The binder covers a patch of β-strands and adjoining loops on a peptidase S24/S26A/S26B/S26C domain-containing protein from Azospirillum. This surface mixes aliphatic and aromatic side chains with charged ones. All structures and outcomes described here are computed predictions, and no binding has been measured.

Target sequence: MRIASRIEQGLEPVIISPCEVLMIEAKVSAGFPSPAADYAEGRIDLAEVLVPHPSATFTLRISGHSMTRAGIHDGDIALVDRSLTARHDDVVVAVLDGELVCKRLLVRRGRTYLAPDTDDPAYRPVDVTDRLGFEVWGVIYSTIRMHRK

Starting minibinder, 93 residues: SDELIRAYFSEEEQERMFREFKRMMERIMALKAKGEEEKLTPEERFVAWLFSPFVNILMKLDPGSEEYERLMRIAHRNYLLAKAAYLRFLERQ

Structure prediction before any mutation:
Amino acid sequence: MRIASRIEQGLEPVIISPCEVLMIEAKVSAGFPSPAADYAEGRIDLAEVLVPHPSATFTLRISGHSMTRAGIHDGDIALVDRSLTARHDDVVVAVLDGELVCKRLLVRRGRTYLAPDTDDPAYRPVDVTDRLGFEVWGVIYSTIRMHRK
Amino acid sequence: SDELIRAYFSEEEQERMFREFKRMMERIMALKAKGEEEKLTPEERFVAWLFSPFVNILMKLDPGSEEYERLMRIAHRNYLLAKAAYLRFLERQ
């Protein structure tokens, strides 16, 4: 099952040693370098932090601008966990009328919506309550934005 | 994208693969409807899990309908994309 859980990415899951990096707990602001290098040095395993459920986790490339208020931007790498049960206010990957879409799941007063989360009014919520063409595929629990390519 | 699919599969291969994929999906749906999912092969179980939203929606549709065929084609396109991405991954090892 491990190999198969990564087929959507085109990557073979490699059972890799932990990726330990130094974590500095000082708050970094865009004004000054922090002098906190000796403050709280610890090591973290990025693989454990980023991928708690490897056999159920996929990456997808985000396309479009419908989720920018959620901090999800065109070109970002979304981390999708298929072992999670989607709840109100989750960002999900869903099938809607045969297409995979990335939207916020909103559940209100017995109604379910797939909603954009952006300032652009061209994007609009879709009521998916009892909609035959709607099913959640997985929950986006994190995204990775690469500032240098 | 369609470019990635065409890089790895000719149109003739895509149609052959569609017929095979459709048969596999329909077998998955038939076994799920009977409550006999334990009879799925490991490969079928993986496809059933990976494409479960498509399986669930297709089971609610009339197999003779345009909507069923359209959704099956869309599921298959995603299956082809996944295979092409995997082949590309192997080439870059």

The starting binder meets the target through two helices. Helix 3 lies across the target's Phe58, Arg82, Val95, Glu135 and Trp137, while helix 4 touches the target loop containing Asp97 and Gly98. Each variant is compared with the parent sequence from which it is made, the best design up to that point. All replacements are in the binder.

## Variant 1: position 86

Serine in place of Tyr86 gives a binder predicted to hold the target about as tightly as the parent sequence does. Neither side chain keeps a consistent contact with the target from this spot on helix 4, so removing the ring probably costs the interface little. Tyr86 stays.

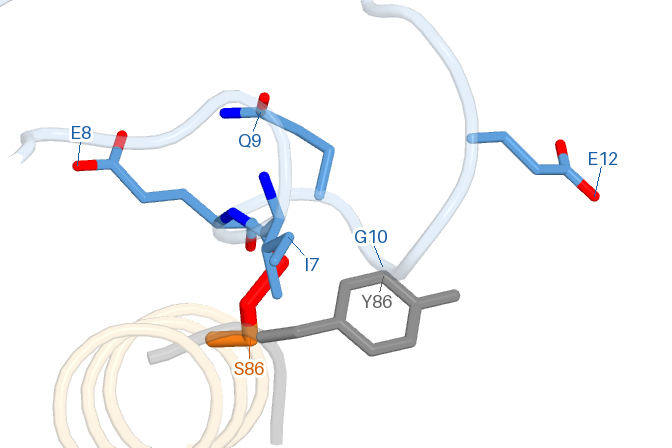
Serine (orange) in place of Tyr86 (gray), with target residues Ile7, Glu8, Gln9, Gly10 and Glu12 in blue. Dashes in these pictures mark polar contacts in a single prediction; the text goes by what most predictions agree on, which may be fewer bonds.

## Variant 2: position 85

The binder with tyrosine in place of Ala85 is expected to roughly match the parent sequence. The alanine, on helix 4, has no regular partner on the target, whereas the longer tyrosine rests against the target's Leu22 and the binder shifts its seating. The added contact brings no clear benefit, and the replacement is dropped.

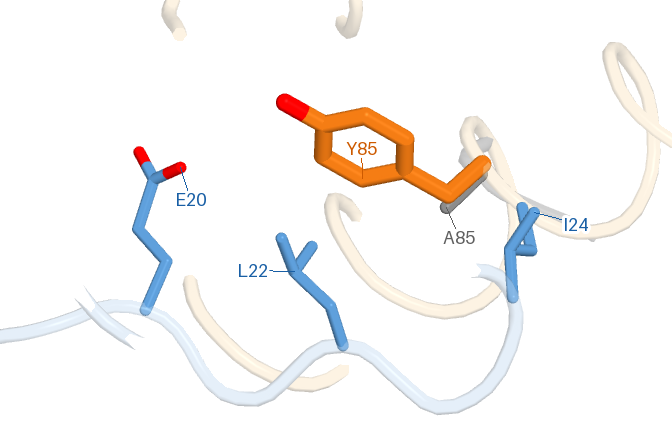
Tyrosine in place of Ala85, with the parent overlaid on the new pose and target residues Glu20, Leu22 and Ile24 shown.

## Variant 3: position 78

Once tyrosine is introduced in place of Asn78, the binder is predicted to bind more tightly. The short asparagine on helix 4 only grazes the target's Leu100. Tyrosine packs against that leucine and hydrogen-bonds to its backbone and to the target's Glu99. A ring tipped with a hydroxyl seems well suited to a strand where a hydrophobic residue sits beside an acidic one. Tyr78 is carried forward.

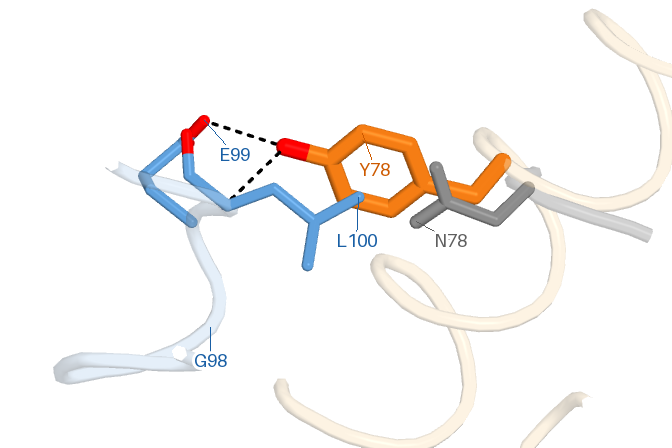
Tyrosine in place of Asn78, with target residues Gly98, Glu99 and Leu100.

## Variant 4: position 53

With valine in place of Pro53, the binder's predicted grip on the target is far worse. The proline, on helix 3, nestles against the target's Val95, Glu135 and Trp137. The valine variant cannot be placed reliably on the target, so its contacts are unknown. Proline's compact ring may fit this spot closely, or its constrained backbone may shape the helix for its neighbours. Pro53 is retained.

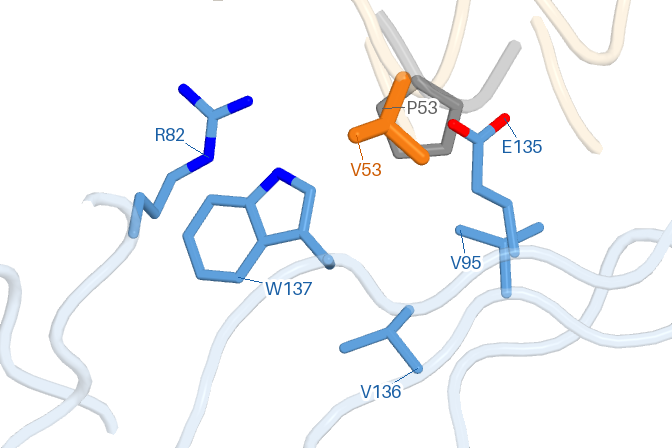
Valine in place of Pro53, with target residues Arg82, Val95, Glu135, Val136 and Trp137.

## Variant 5: position 57

Tyrosine in place of Ile57 leaves computed binding much like that of the parent sequence. From helix 3, isoleucine touches the target's Val95, Gly133 and Glu135. Tyrosine keeps Gly133 but trades the others for the target's loop residues Asp97 and Leu132.

The target's Glu135 also loses its salt bridge to the binder's Lys60 and gains a hydrogen bond from the binder's Asn56, while the binder's Tyr86 meets the target's Ile15. These exchanges appear to balance, and the parent sequence is unchanged.

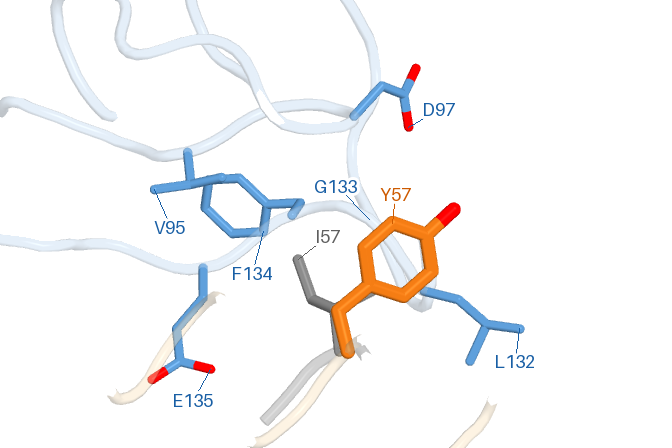
Tyrosine in place of Ile57, with target residues Val95, Asp97 and Leu132 through Glu135.

## Variant 6: position 54

The binder with tryptophan in place of Phe54 is predicted to outbind the parent sequence by a wide margin. Phenylalanine, on helix 3, lies against the target's Val95 and Gly98. Tryptophan keeps both contacts, extends to the target's Leu100 and hydrogen-bonds to the backbone of Gly98. Its indole offers a broader face and an NH donor that phenylalanine lacks, which plausibly explains the gain.

On helix 4, the binder's Ile74 now touches the target's Glu99, and the binder's Tyr78 hydrogen-bonds to the target's backbone at Ile7. Trp54 joins the parent sequence.

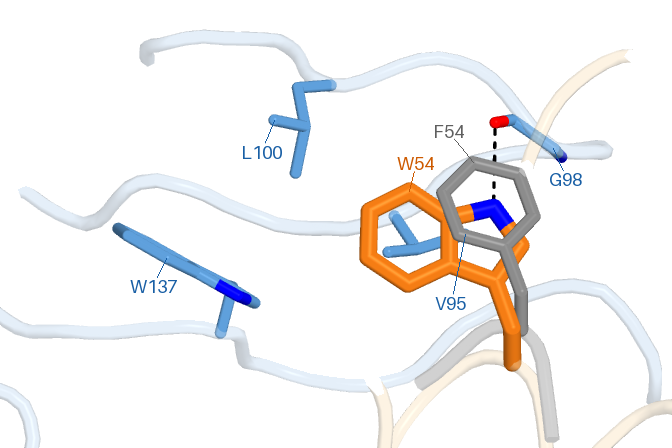
Tryptophan in place of Phe54, with target residues Val95, Gly98, Leu100 and Trp137.

## Variant 7: positions 50 and 74

Once glutamate stands in place of Leu50 and asparagine in place of Ile74, modelled binding becomes much weaker. Leu50, on helix 3, covers the target's Phe58. Glutamate touches the target's Leu11 instead, keeping a backbone hydrogen bond to the target's Trp137 but losing that to Arg82. On helix 4, asparagine stays against the target's Gly98 and hydrogen-bonds to Glu99, where isoleucine simply packs.

Other contacts rearrange, and the salt bridge from the binder's Arg88 to the target's Glu12 disappears. Swapping the hydrophobic partner of Phe58 for a charge is a likely cost, but neither replacement is tested alone. Both are discarded.

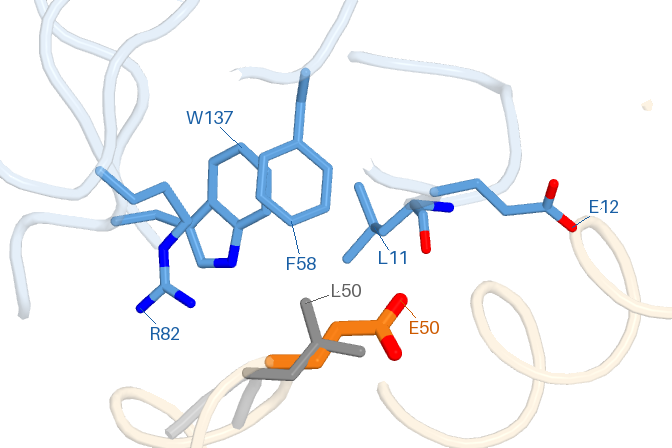
Glutamate in place of Leu50, with target residues Leu11, Glu12, Phe58, Arg82 and Trp137.

## Variant 8: position 60

With arginine in place of Lys60, the binder is expected to grip the target about the same. Either residue reaches from helix 3 to lean on the target's Leu132 and form a salt bridge with its Glu135. Arginine adds a hydrogen bond to the Leu132 backbone, but seems otherwise to do the same job. Lys60 stays.

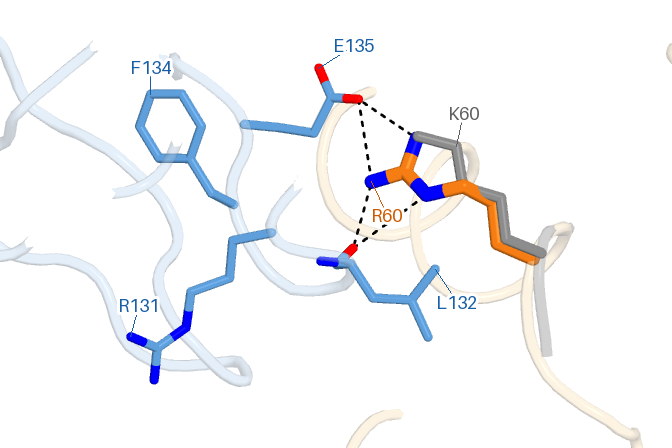
Arginine in place of Lys60, with target residues Arg131, Leu132, Phe134 and Glu135.

## Variant 9: positions 49 and 54

Asparagine in place of Trp49, together with serine in place of Trp54, gives a binder predicted to hold the target far more loosely. Trp49 spreads over the target's Ala56, Phe58 and Arg82, whereas asparagine retains only the backbone hydrogen bond to Arg82. Serine merely brushes the target's Val95 and no longer reaches its Gly98 or Leu100.

Contacts elsewhere also go, including the salt bridge between the binder's Lys60 and the target's Glu135. Small polar side chains probably cannot supply the packing of these helix 3 rings, though the cost cannot be divided between the replacements. Neither is kept.

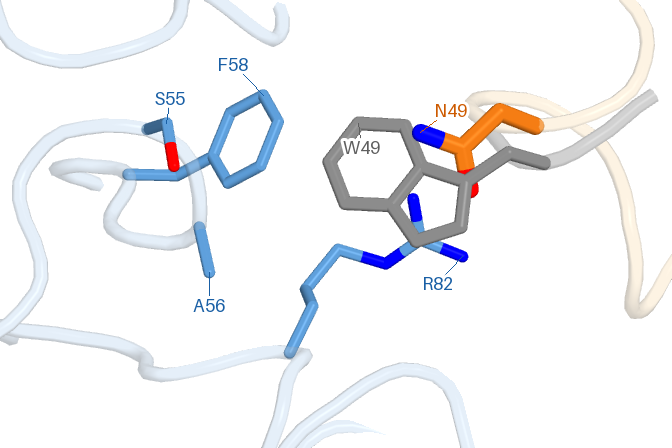
Asparagine in place of Trp49, with target residues Ser55, Ala56, Phe58 and Arg82.

## Variant 10: positions 53 and 74

The binder with leucine in place of Pro53 and methionine in place of Ile74 is predicted to fall far short of the parent sequence. In the parent, proline sits on the target's Val95, Glu135 and Trp137, and isoleucine on its Gly98 and Glu99. No dependable arrangement emerges for the variant. The similar result with valine at position 53 casts suspicion on the loss of proline, although methionine may contribute. Both replacements are dropped.

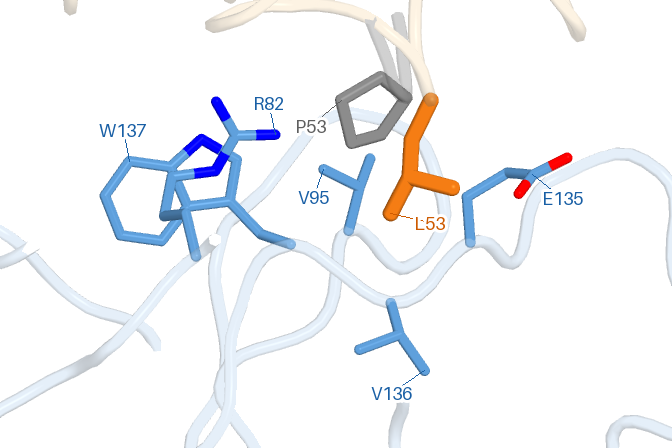
Leucine in place of Pro53, overlaid on the parent's pose, with target residues Arg82, Val95, Glu135 and Trp137.

## Variant 11: position 89

Once arginine is introduced in place of Phe89, computed binding is neither clearly tighter nor weaker. Near the end of helix 4, hydrophobic contact with the target's Ile15 gives way to a salt bridge with its Glu12. The binder's Arg88 loses its own bridge to that glutamate, and nearby packing is reshuffled, so the new pairing may simply substitute for the old. Phe89 remains.

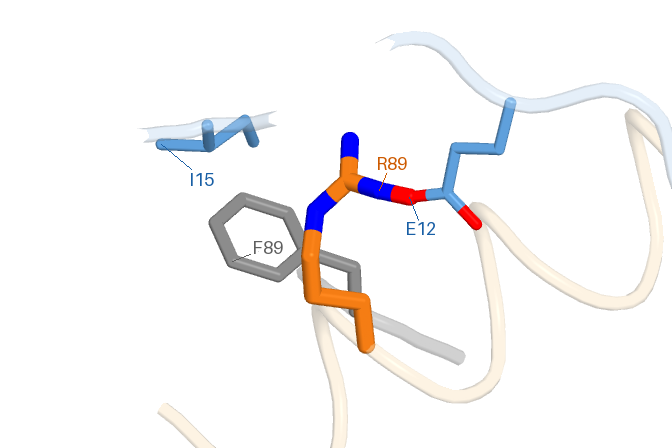
Arginine in place of Phe89, with target residues Glu12 and Ile15.

## Variant 12: positions 57 and 71

With tyrosine in place of Ile57 and valine in place of Leu71, the binder is predicted to grip the target better. Position 57 again trades the target's Val95 and Glu135 for Asp97 and Leu132, keeping Gly133. The binder's Asn56 gains a hydrogen bond to Glu135, while the binder's Lys60 lets go of Glu135 and Leu132. On helix 4, valine, like leucine, only skims the target's Asp97 and Gly98.

The contacts do not explain the gain. Tyr57 alone makes little difference in the earlier parent with Phe54, so the benefit could come from Val71, from the pair, or from having Trp54 alongside. Both replacements are carried forward.

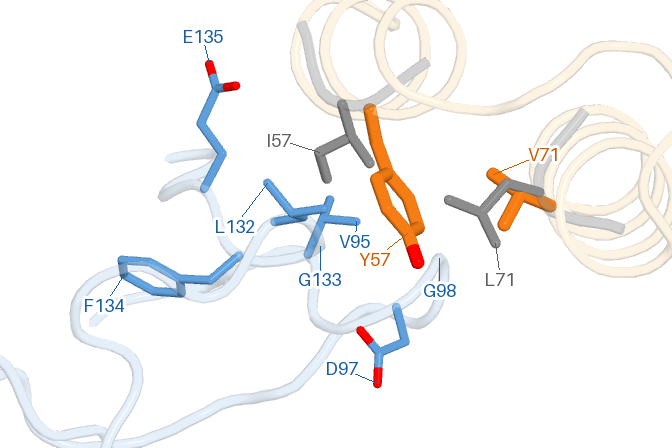
Tyrosine in place of Ile57 and valine in place of Leu71, with target residues Val95, Asp97, Gly98 and Leu132 through Glu135.

## Variant 13: position 54

Valine in place of Trp54 makes the modelled hold on the target much looser. In the parent sequence, tryptophan contacts the target's Val95, Gly98, Leu100 and Trp137 and hydrogen-bonds to the Gly98 backbone. Valine, apparently too small to span this patch, touches only Val95. The binder shifts, and new packing of its Lys60 and Val71 on the target's Leu132 and Gly98, respectively, does not compensate. Trp54 stays.

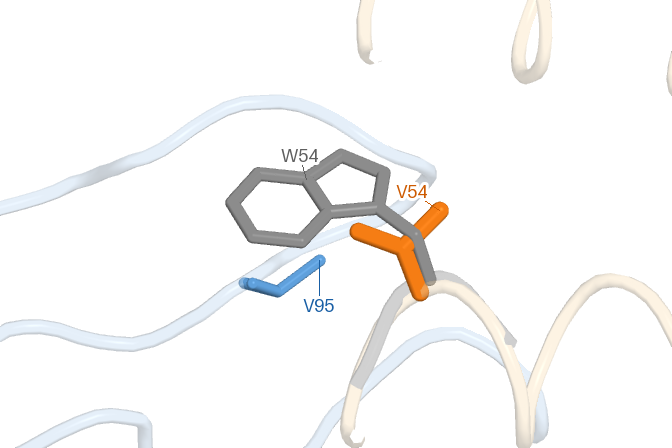
Valine in place of Trp54, with the parent overlaid on the new pose and the target's Val95 shown.

## Variant 14: position 54

The binder with tyrosine in place of Trp54 is expected to underperform the parent sequence. Tyrosine preserves the packing on the target's Val95 and Gly98 and the backbone hydrogen bond, but misses the target's Leu100 and Trp137. The target's Glu99 also loses packing from the binder's Ile74, a salt bridge from its Arg77 and a hydrogen bond from its Tyr78. This suggests that the indole's breadth matters beyond its hydrogen bond. Trp54 is retained.

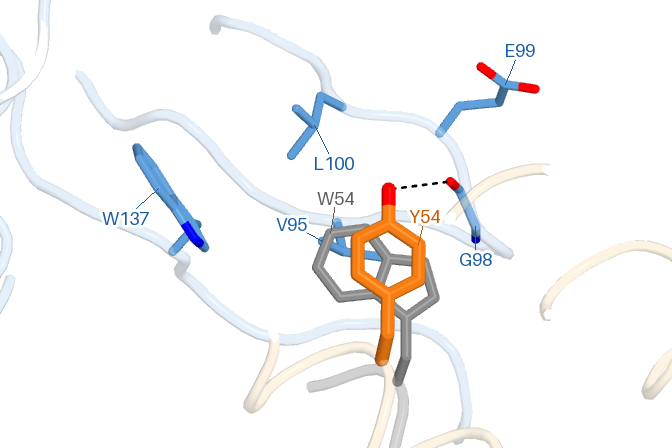
Tyrosine in place of Trp54, with target residues Val95, Gly98, Glu99, Leu100 and Trp137.

## Variant 15: positions 74 and 82

Once glutamine stands in place of Ile74 and phenylalanine in place of Ala82, predicted binding is about unchanged. Both sit on helix 4. Glutamine lies against the target's Gly98 and Glu99 as isoleucine does, and phenylalanine reaches the target's Pro13 and Phe58, where alanine has no lasting contact. The binder shifts and its Arg77 loses the salt bridge to Glu99, perhaps offsetting the new packing. Neither replacement is adopted.

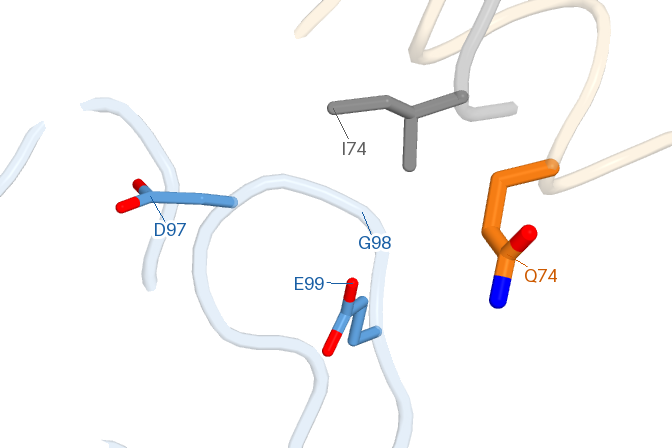
Glutamine in place of Ile74, with target residues Asp97, Gly98 and Glu99.

## The resulting design

The best design overall is variant 12, which differs from the start by Trp54, Tyr57, Val71 and Tyr78. It is predicted to bind far better than the starting binder, and its interface is modelled with confidence.

Final sequence: SDELIRAYFSEEEQERMFREFKRMMERIMALKAKGEEEKLTPEERFVAWLFSPWVNYLMKLDPGSEEYERVMRIAHRYYLLAKAAYLRFLERQ

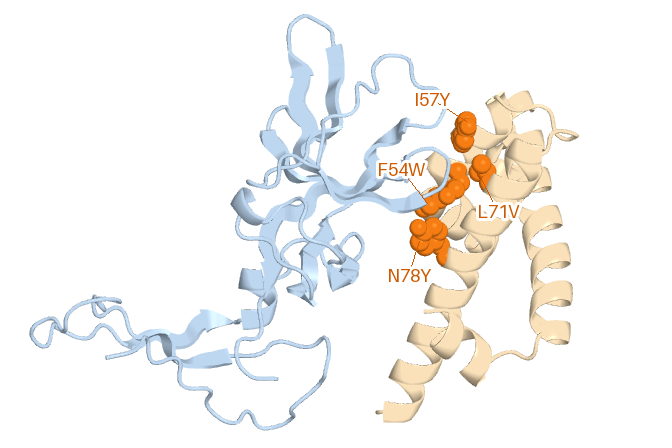
The final complex, with the target pale blue, the binder pale orange and the side chains that differ from the start as orange spheres.

## What this target wants from a binder

On helix 3, the predictions favor proline at position 53 and tryptophan at 54, whose broad ring covers the target's Val95, Leu100 and Trp137 while hydrogen-bonding to its Gly98 backbone. They also favor keeping the binder's hydrophobic Trp49 and Leu50 over the target's Phe58, though that evidence comes from paired replacements.

On helix 4, they favor tyrosine at position 78, which combines packing and hydrogen bonding at the target's Glu99 and Leu100. The binder's Ile74 and Arg77 also engage that glutamate, but their contacts appear less critical. Tyr57 and Val71 are favored together, while binder positions 60, 85, 86 and 89 tolerate the replacements tried.

The predictions argue against replacing Pro53, shrinking Trp54, or putting small polar or charged residues on the hydrophobic face of helix 3.